Improving a nanobody against the mRNA interferase RelE

The nanobody covered a largely helical surface of RelE, an mRNA interferase from Pseudomonadota. This surface combined exposed tyrosines, a hydrophobic patch of leucine, valine and alanine, and several basic side chains.

The RelE sequence was: MTIYSLDIPEVVRDELYALDYSVAERFVKKLRKILHNPHVPKNKLRGLPNCYKIKLRDDGIRGVYQVHDQEITVLLIAVCKRDKSAVYETAKDRL

The starting nanobody was: QVQLVESGGGLVQPGRSLRLSCAASGYTKSPYNMAWYRQAPGKQRELVASILVTVITNYADSVKGRFTISRDNGKNTVYLQMNSLKPEDTAVYYCNVDDSDYWGQGTQVTVSS

Folding the sequences together gives this model.
């Protein structure tokens, strides 16, 4: 069973570190589950290659990640509190 | 002021184990990310292992399967369990928090027959 590596670019680390610690912890726990099976068809984003949404619904956190199967790596593209559309536009701009 | 204090280094024979500890103080929040780096003479400091919160770990290829990073939940102490040590692991080991510019004195690990 292959667990994907997580890659978090500096700009996304800033977004993650701006969350309250307990919120960030819950988000990272959900990321861990994703690293075991990152291809989740119901969450796949149209128009963004191999990108998926991740939500922490009780905290209003949304994120986008990209799966790189050859490198066995999940690239975290954006993390945003609040507006769903903002996180998708941010992810589009970073790809 | 942030202070990082590494400990647990020493002189050991190849194949043996060491456990490093690092305490971070003066940080205004709990660190989100804690990491171990090492620097051998004449080489650049390199990432050895990192742990995001207590959950997601990442390792340099050269130490995968031999080293384990861990930390206490919500605490500012990080550990590095180093098993099956090799001469190539000889270096000064440093911890780091949140990818910051703060560095301690480090702890020397020497693996020699």
């Amino acid at each position: 069973m292959t667990i994907y590596s997580l890659d978090i670019p500096e700009v996304v680390r800033d977004e993650l570190y701006a969350l309250d610690y307990s919120v960030a912890e819950r988000f990272v726990k959900k990321l861990r589950k994703i690293l075991h099976n990152p291809h989740v068809p119901k969450n796949k984003l149209r128009g963004l290659p191999n990108c998926y949404k991740i939500k922490l619904r009780d905290d209003g956190i949304r994120g986008v990640y990209q799966v790189h199967d050859q490198e066995i790596t999940v690239l975290l593209i954006a993390v945003c509190k609040r507006d769903k559309s903002a996180v998708y536009e941010t992810a589009k701009d970073r790809l | 002021q942030v202070q990082l204090v590494e400990s647990g280094g020493g002189l050991v024979q190849p194949g043996r184990s060491l456990r490093l500890s690092c305490a971070a103080s003066g940080y205004t929040k709990s660190p989100y990310n804690m990491a171990w780096y090492r620097q051998a003479p004449g080489k650049q400091r390199e990432l050895v292992a990192s742990i995001l919160v207590t959950v997601i770990t990442n390792y340099a290829d050269s130490v995968k399967g031999r080293f384990t990073i861990s930390r206490d939940n919500g605490k500012n102490t990080v550990y590095l369990q180093m098993n099956s040590l090799k001469p190539e692991d000889t270096a000064v080991y440093y911890c780091n928090v949140d990818d910051s510019d703060y560095w301690g004195q480090g702890t020397q690990v020497t693996v020699s027959s």

Nothing here was measured in a laboratory; every structure and outcome was predicted. Residues were numbered sequentially along each chain, without an antibody scheme.

At the start, the binder's CDR1 loop lay against RelE Tyr17, Tyr21 and Ala24, CDR2 covered the patch around RelE Val28, and CDR3 reached RelE Arg13 and Tyr17. Each mutant was made from, and compared with, the best design so far, called the parent sequence. All mutations were in the binder.

The first mutant changed serine 30 to aspartate and tyrosine 32 to glutamate in CDR1. Ser30 had rested on RelE Tyr21, while Tyr32 touched RelE Tyr17, Tyr21 and Ala24 and hydrogen-bonded to the target backbone. The mutant ranked far lower and could not be placed reliably. Putting acids against this aromatic surface was probably costly, though neither was tested alone.

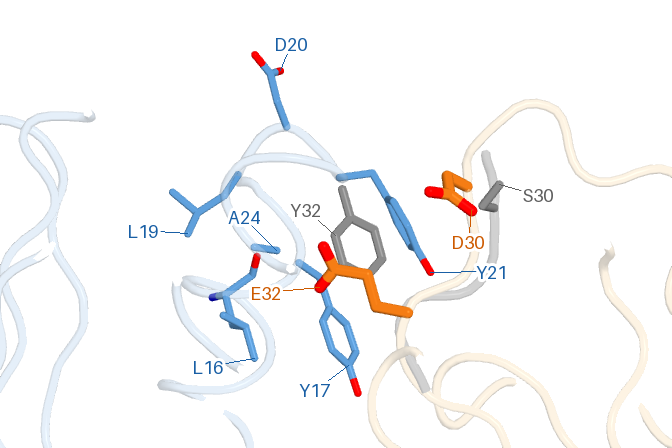
Serine 30 to aspartate and tyrosine 32 to glutamate on the parent's pose, with old side chains gray, new ones orange, and RelE residues including Tyr17 and Tyr21 blue. Dashes in these pictures mark polar contacts in a single prediction; the discussion ignores those that don't recur across predictions.

Next came threonine 54 to asparagine in CDR2 and aspartate 99 to threonine in CDR3. Thr54 had made no lasting contact, whereas Asp99 formed a salt bridge with RelE Arg13 and a hydrogen bond with Tyr17. Predicted binding was improved, and this became the parent sequence. Asn54 grazed RelE Tyr21, and Thr99 leaned on Arg13 without the salt bridge. These contacts did not explain the gain.

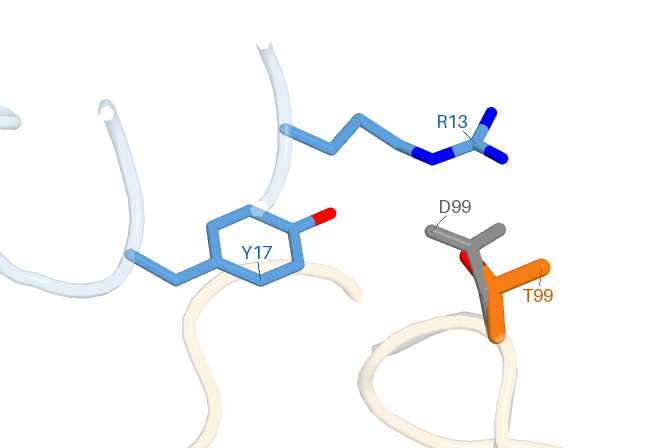
Aspartate 99 to threonine, beside RelE Arg13 and Tyr17.

Tyrosine 32 to leucine was paired with aspartate 98 to leucine. Both old residues had touched RelE Tyr17, and Tyr32 also bonded to the target backbone at Tyr17, Leu19 and Tyr21. This mutant ranked lower. Leu32 kept much of the packing and reached RelE Leu16 but made no hydrogen bonds, while Leu98 left Tyr17 and only brushed Arg13. Either change could have been responsible.

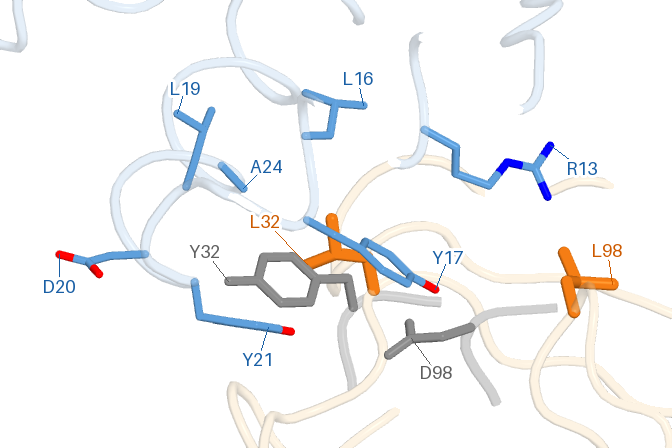
Tyrosine 32 to leucine and aspartate 98 to leucine, near RelE Arg13, Leu16 and Tyr17.

Another mutant combined tyrosine 32 to phenylalanine, removing the hydroxyl that bonded to the target backbone, with leucine 52 to lysine, where CDR2 met RelE Leu16 and Val28. Predicted binding was greatly reduced, and no dependable pose emerged. Burying a charge against those hydrophobic residues was a plausible cause, since lysine would have to give up its surrounding water.

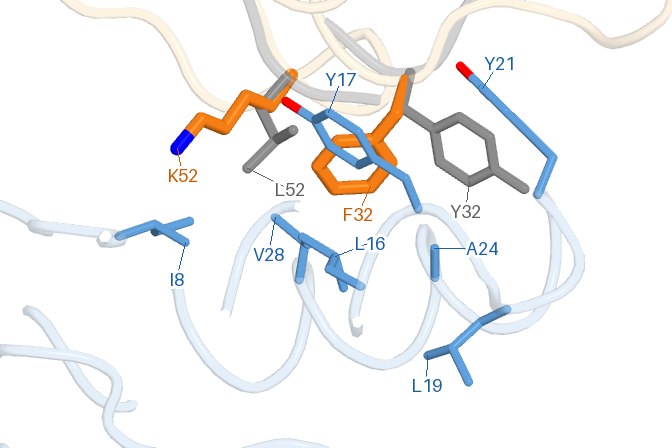
Tyrosine 32 to phenylalanine and leucine 52 to lysine on the parent's pose, near RelE Leu16, Tyr17 and Val28.

Lysine 29 to isoleucine came with the reversion of threonine 99 to aspartate. The binder's Lys29 had bonded to the backbone of RelE Tyr17, and Thr99 had touched RelE Arg13. The pair ranked far lower, with no convincing placement. Because the starting design had tolerated Asp99, suspicion fell on isoleucine, whose side chain cannot donate a hydrogen bond.

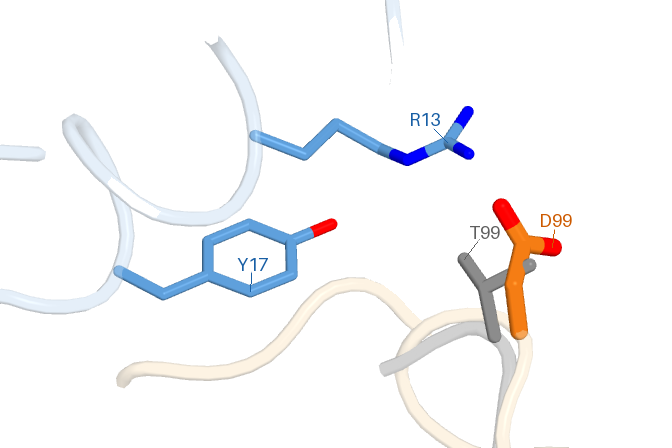
Threonine 99 to aspartate on the parent's pose, with RelE Arg13 and Tyr17.

Tyrosine 32 to phenylalanine was then tried with aspartate 98 to glutamate, altering two neighbors of RelE Tyr17. The result ranked lower. Glu98 still touched Tyr17, and Phe32 lay against RelE Leu16, Tyr17, Tyr21 and Ala24 without bonding to the backbone. A shifted ring or the longer acid may have fitted less well, but their effects could not be separated.

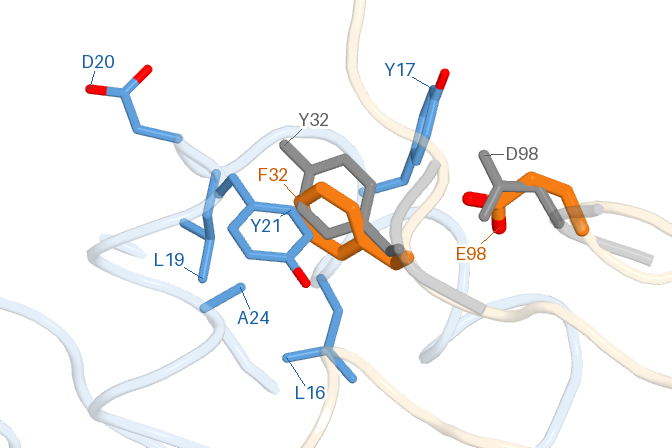
Tyrosine 32 to phenylalanine and aspartate 98 to glutamate, around RelE Tyr17 and Tyr21.

The next mutations were serine 30 to lysine and aspartate 98 to asparagine, at positions resting on RelE Tyr21 and Tyr17 respectively. This mutant ranked higher, and both were carried forward. Each new residue kept the same tyrosine partner, so the contacts offered little explanation. Lysine's long hydrocarbon stem may have suited one ring, or a neutral amide the other.

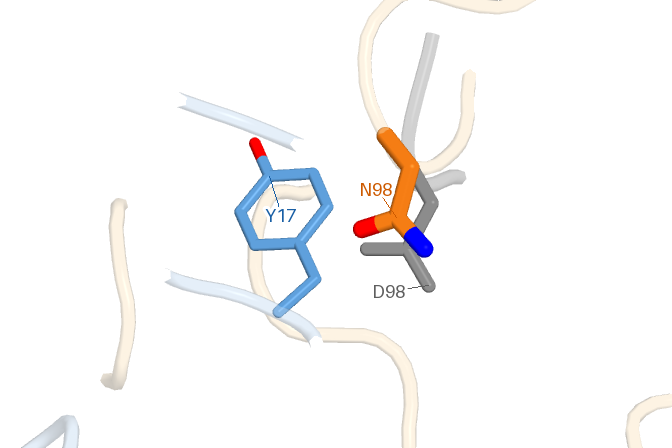
Aspartate 98 to asparagine, beside RelE Tyr17.

Asparagine 33 to tyrosine was combined with isoleucine 56 to methionine. Asn33 had skimmed RelE Tyr17, and Ile56 had sat against RelE Val28 and Arg32. Predicted binding was reduced. Met56 additionally reached RelE Leu6 and Leu35, but Tyr33 found no stable partner, and the binder's Tyr32 lost its bond to the Tyr17 backbone. The added ring may have disturbed CDR1.

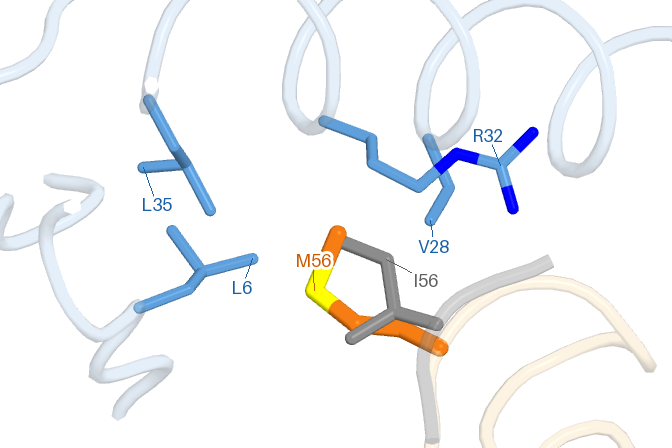
Isoleucine 56 to methionine, among RelE Leu6, Val28, Arg32 and Leu35.

A single mutation followed, tyrosine 32 to isoleucine. In this parent sequence, the tyrosine touched RelE Tyr17, Tyr21 and Ala24 and bonded to the backbone of Tyr17 and Leu19. The mutant ranked higher and became the new parent sequence. Ile32 kept the packing, the binder's Lys29 gained hydrogen bonds to the backbone of RelE Ala18 and Leu19, and the binder's Asn33 settled against Tyr17. The compact, beta-branched side chain probably let its neighbors fit better, making the hydroxyl dispensable.

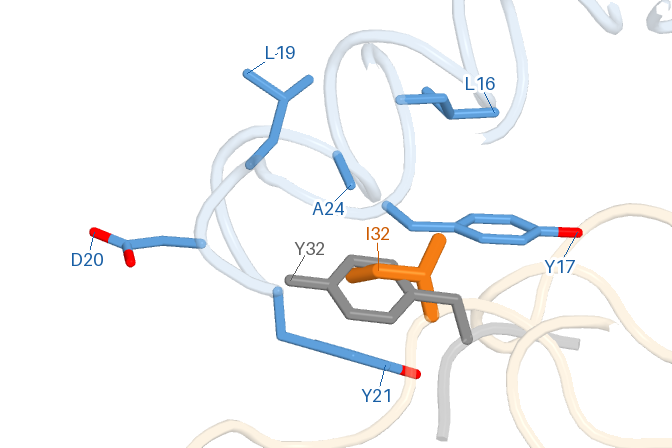
Tyrosine 32 to isoleucine, near RelE Tyr17, Leu19, Tyr21 and Ala24.

Lysine 29 to asparagine was tested alongside asparagine 54 to isoleucine. The lysine had bonded to the backbone of RelE Tyr17, Ala18 and Leu19, and the backbone of Asn54 to RelE Tyr21. Together they reduced predicted binding. Asn29 lost steady contact, Ile54 only grazed RelE Tyr21 and Glu25, and the binder's Ile32 slipped off Tyr21. Asparagine was probably too short to replace lysine, although position 54 may have contributed.

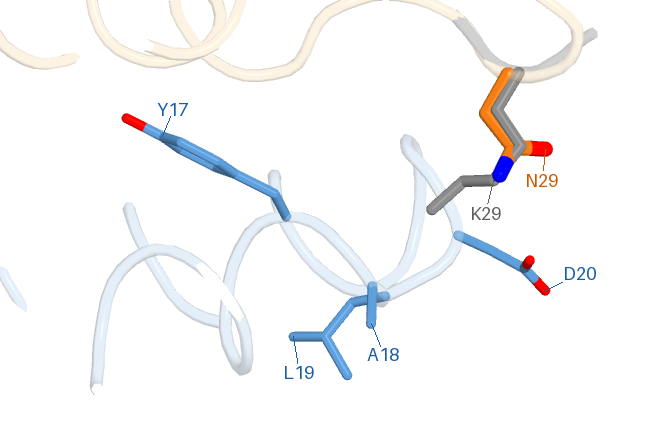
Lysine 29 to asparagine, beside RelE Tyr17, Ala18 and Leu19.

Proline 31 to phenylalanine and asparagine 54 to aspartate both lay near RelE Tyr21, which the proline had brushed and the asparagine had bonded through its backbone. This mutant ranked far lower. Phe31 remained marginal and Asp54 lost contact. Elsewhere, the binder's Lys29 lost its bonds to RelE Ala18 and Leu19, and Leu52 left RelE Leu16. Losing proline's rigidity or adding a charge may have shifted both loops.

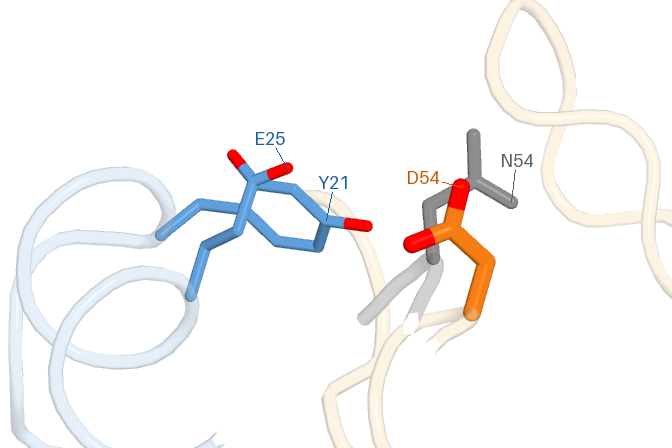
Asparagine 54 to aspartate, with RelE Tyr21 and Glu25.

Lysine 30 to leucine was joined by valine 55 to tyrosine. Lys30 had lain on RelE Tyr21, and Val55 against the target's Val28, Lys29 and Arg32. Predicted binding was sharply reduced. The nanobody adopted a different pose, with Leu30 just reaching RelE Glu10 and Tyr55 making no consistent contact. The ring was perhaps too large for the valine's place against the helix.

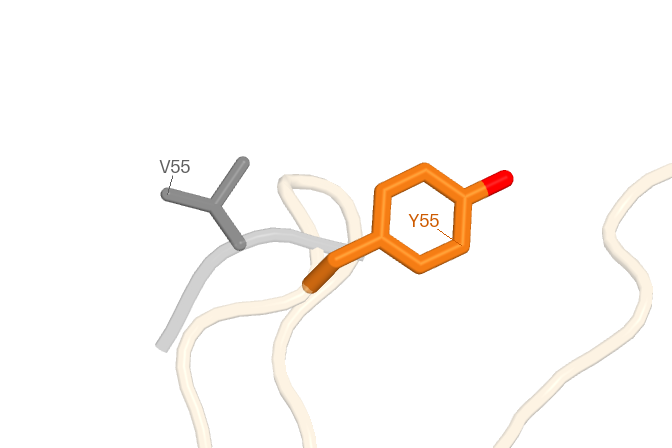
Valine 55 to tyrosine, with the parent laid onto the mutant's pose and no RelE residue close enough to draw.

Lysine 30 to valine was then paired with leucine 52 to tryptophan, replacing one residue on RelE Tyr21 and another on RelE Leu16 and Val28. Predicted binding was essentially unchanged, so the parent sequence stayed. Val30 still touched Tyr21, while Trp52 spread over RelE Ile8, Arg13, Leu16 and Tyr17 but left Val28. There seemed to be room for a larger hydrophobic group, though extra contacts brought no net benefit.

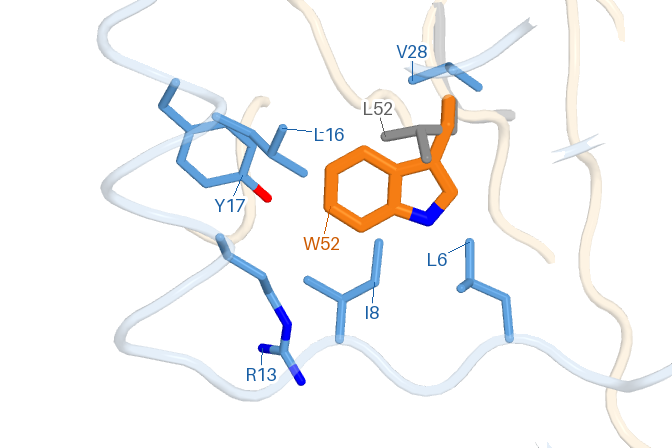
Leucine 52 to tryptophan, among RelE Ile8, Arg13, Leu16, Tyr17 and Val28.

Valine 53 to histidine was tested alone, at a CDR2 position surrounded by RelE Tyr21, Ala24, Glu25 and Val28. It ranked far lower, and the binding pose became uncertain. A bulkier, more polar ring probably could not fit where valine had nestled against the helix.

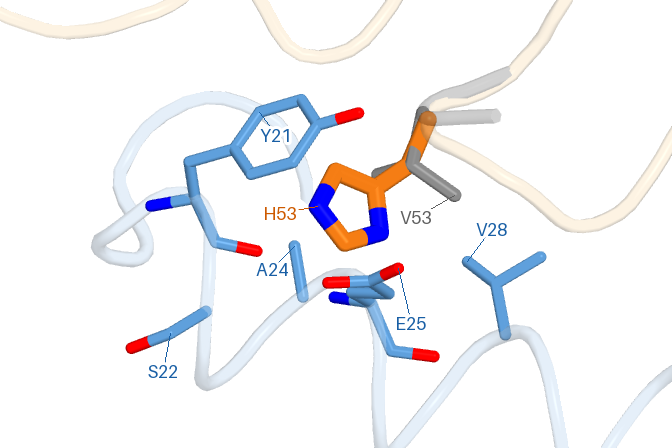
Valine 53 to histidine on the parent's pose, near RelE Tyr21, Ala24, Glu25 and Val28.

Valine 55 to leucine and isoleucine 56 to valine changed neighbors that both touched RelE Val28 and Arg32. A large reduction in predicted binding followed, with no trustworthy pose. Both side chains remained hydrophobic, which suggested that exact shape mattered at one or both positions.

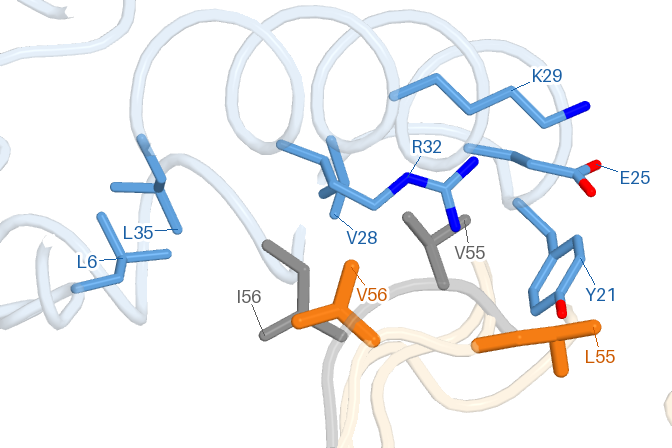
Valine 55 to leucine and isoleucine 56 to valine on the parent's pose, near RelE Val28, Lys29 and Arg32.

Isoleucine 32 to leucine was combined with asparagine 33 to tyrosine. Both old residues had touched RelE Tyr17, with Ile32 also meeting Tyr21 and Ala24. The mutant ranked far lower. Leu32 added RelE Leu16 and Tyr33 reached Arg13, but the binder's Lys29, Leu52 and Val53 lost their respective contacts with RelE Ala18, Leu16 and Ala24. Either replacement may have nudged the loops out of position.

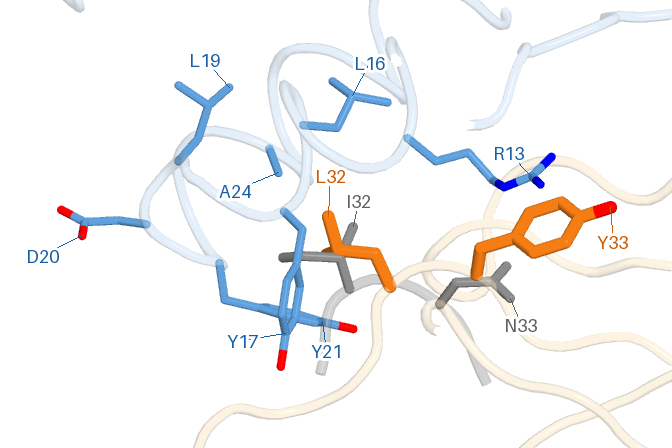
Isoleucine 32 to leucine and asparagine 33 to tyrosine, near RelE Arg13, Leu16 and Tyr17.

The best design overall was: QVQLVESGGGLVQPGRSLRLSCAASGYTKKPINMAWYRQAPGKQRELVASILVNVITNYADSVKGRFTISRDNGKNTVYLQMNSLKPEDTAVYYCNVNTSDYWGQGTQVTVSS

It carried serine 30 to lysine, tyrosine 32 to isoleucine, threonine 54 to asparagine, aspartate 98 to asparagine and aspartate 99 to threonine. It ranked far higher than the starting nanobody, and its interface was predicted with confidence. In that complex, the binder's Thr99 hydrogen-bonded to RelE Tyr17, and its framework residues Arg71 and Asn73 helped surround RelE Tyr21.

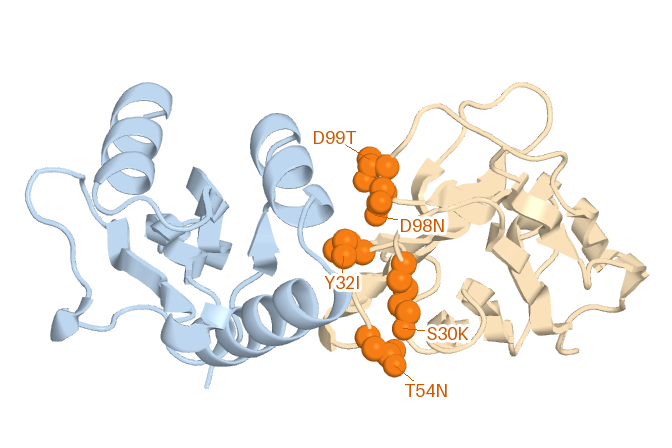
The whole final complex, with RelE pale blue, the nanobody pale orange, and side chains that differ from the start as orange spheres.

Overall, the predictions favored a binder that enclosed RelE Tyr17 and Tyr21 and fitted closely around Val28. In CDR1, this meant lysine at position 29 to reach the target backbone and isoleucine at 32, the only gain traced to a single mutation, while position 30 was more permissive. In CDR2, they favored a hydrophobic residue at 52, the compact Val53, Val55 and Ile56, and asparagine at 54. In CDR3, the preferred designs had neutral polar residues at 98 and 99, even at the cost of a salt bridge. The changes to avoid, mostly inferred from paired mutations, were acids near RelE Tyr21, lysine at binder position 52, leucine or phenylalanine at 32, tyrosine at 33, and added bulk at 53 or 55.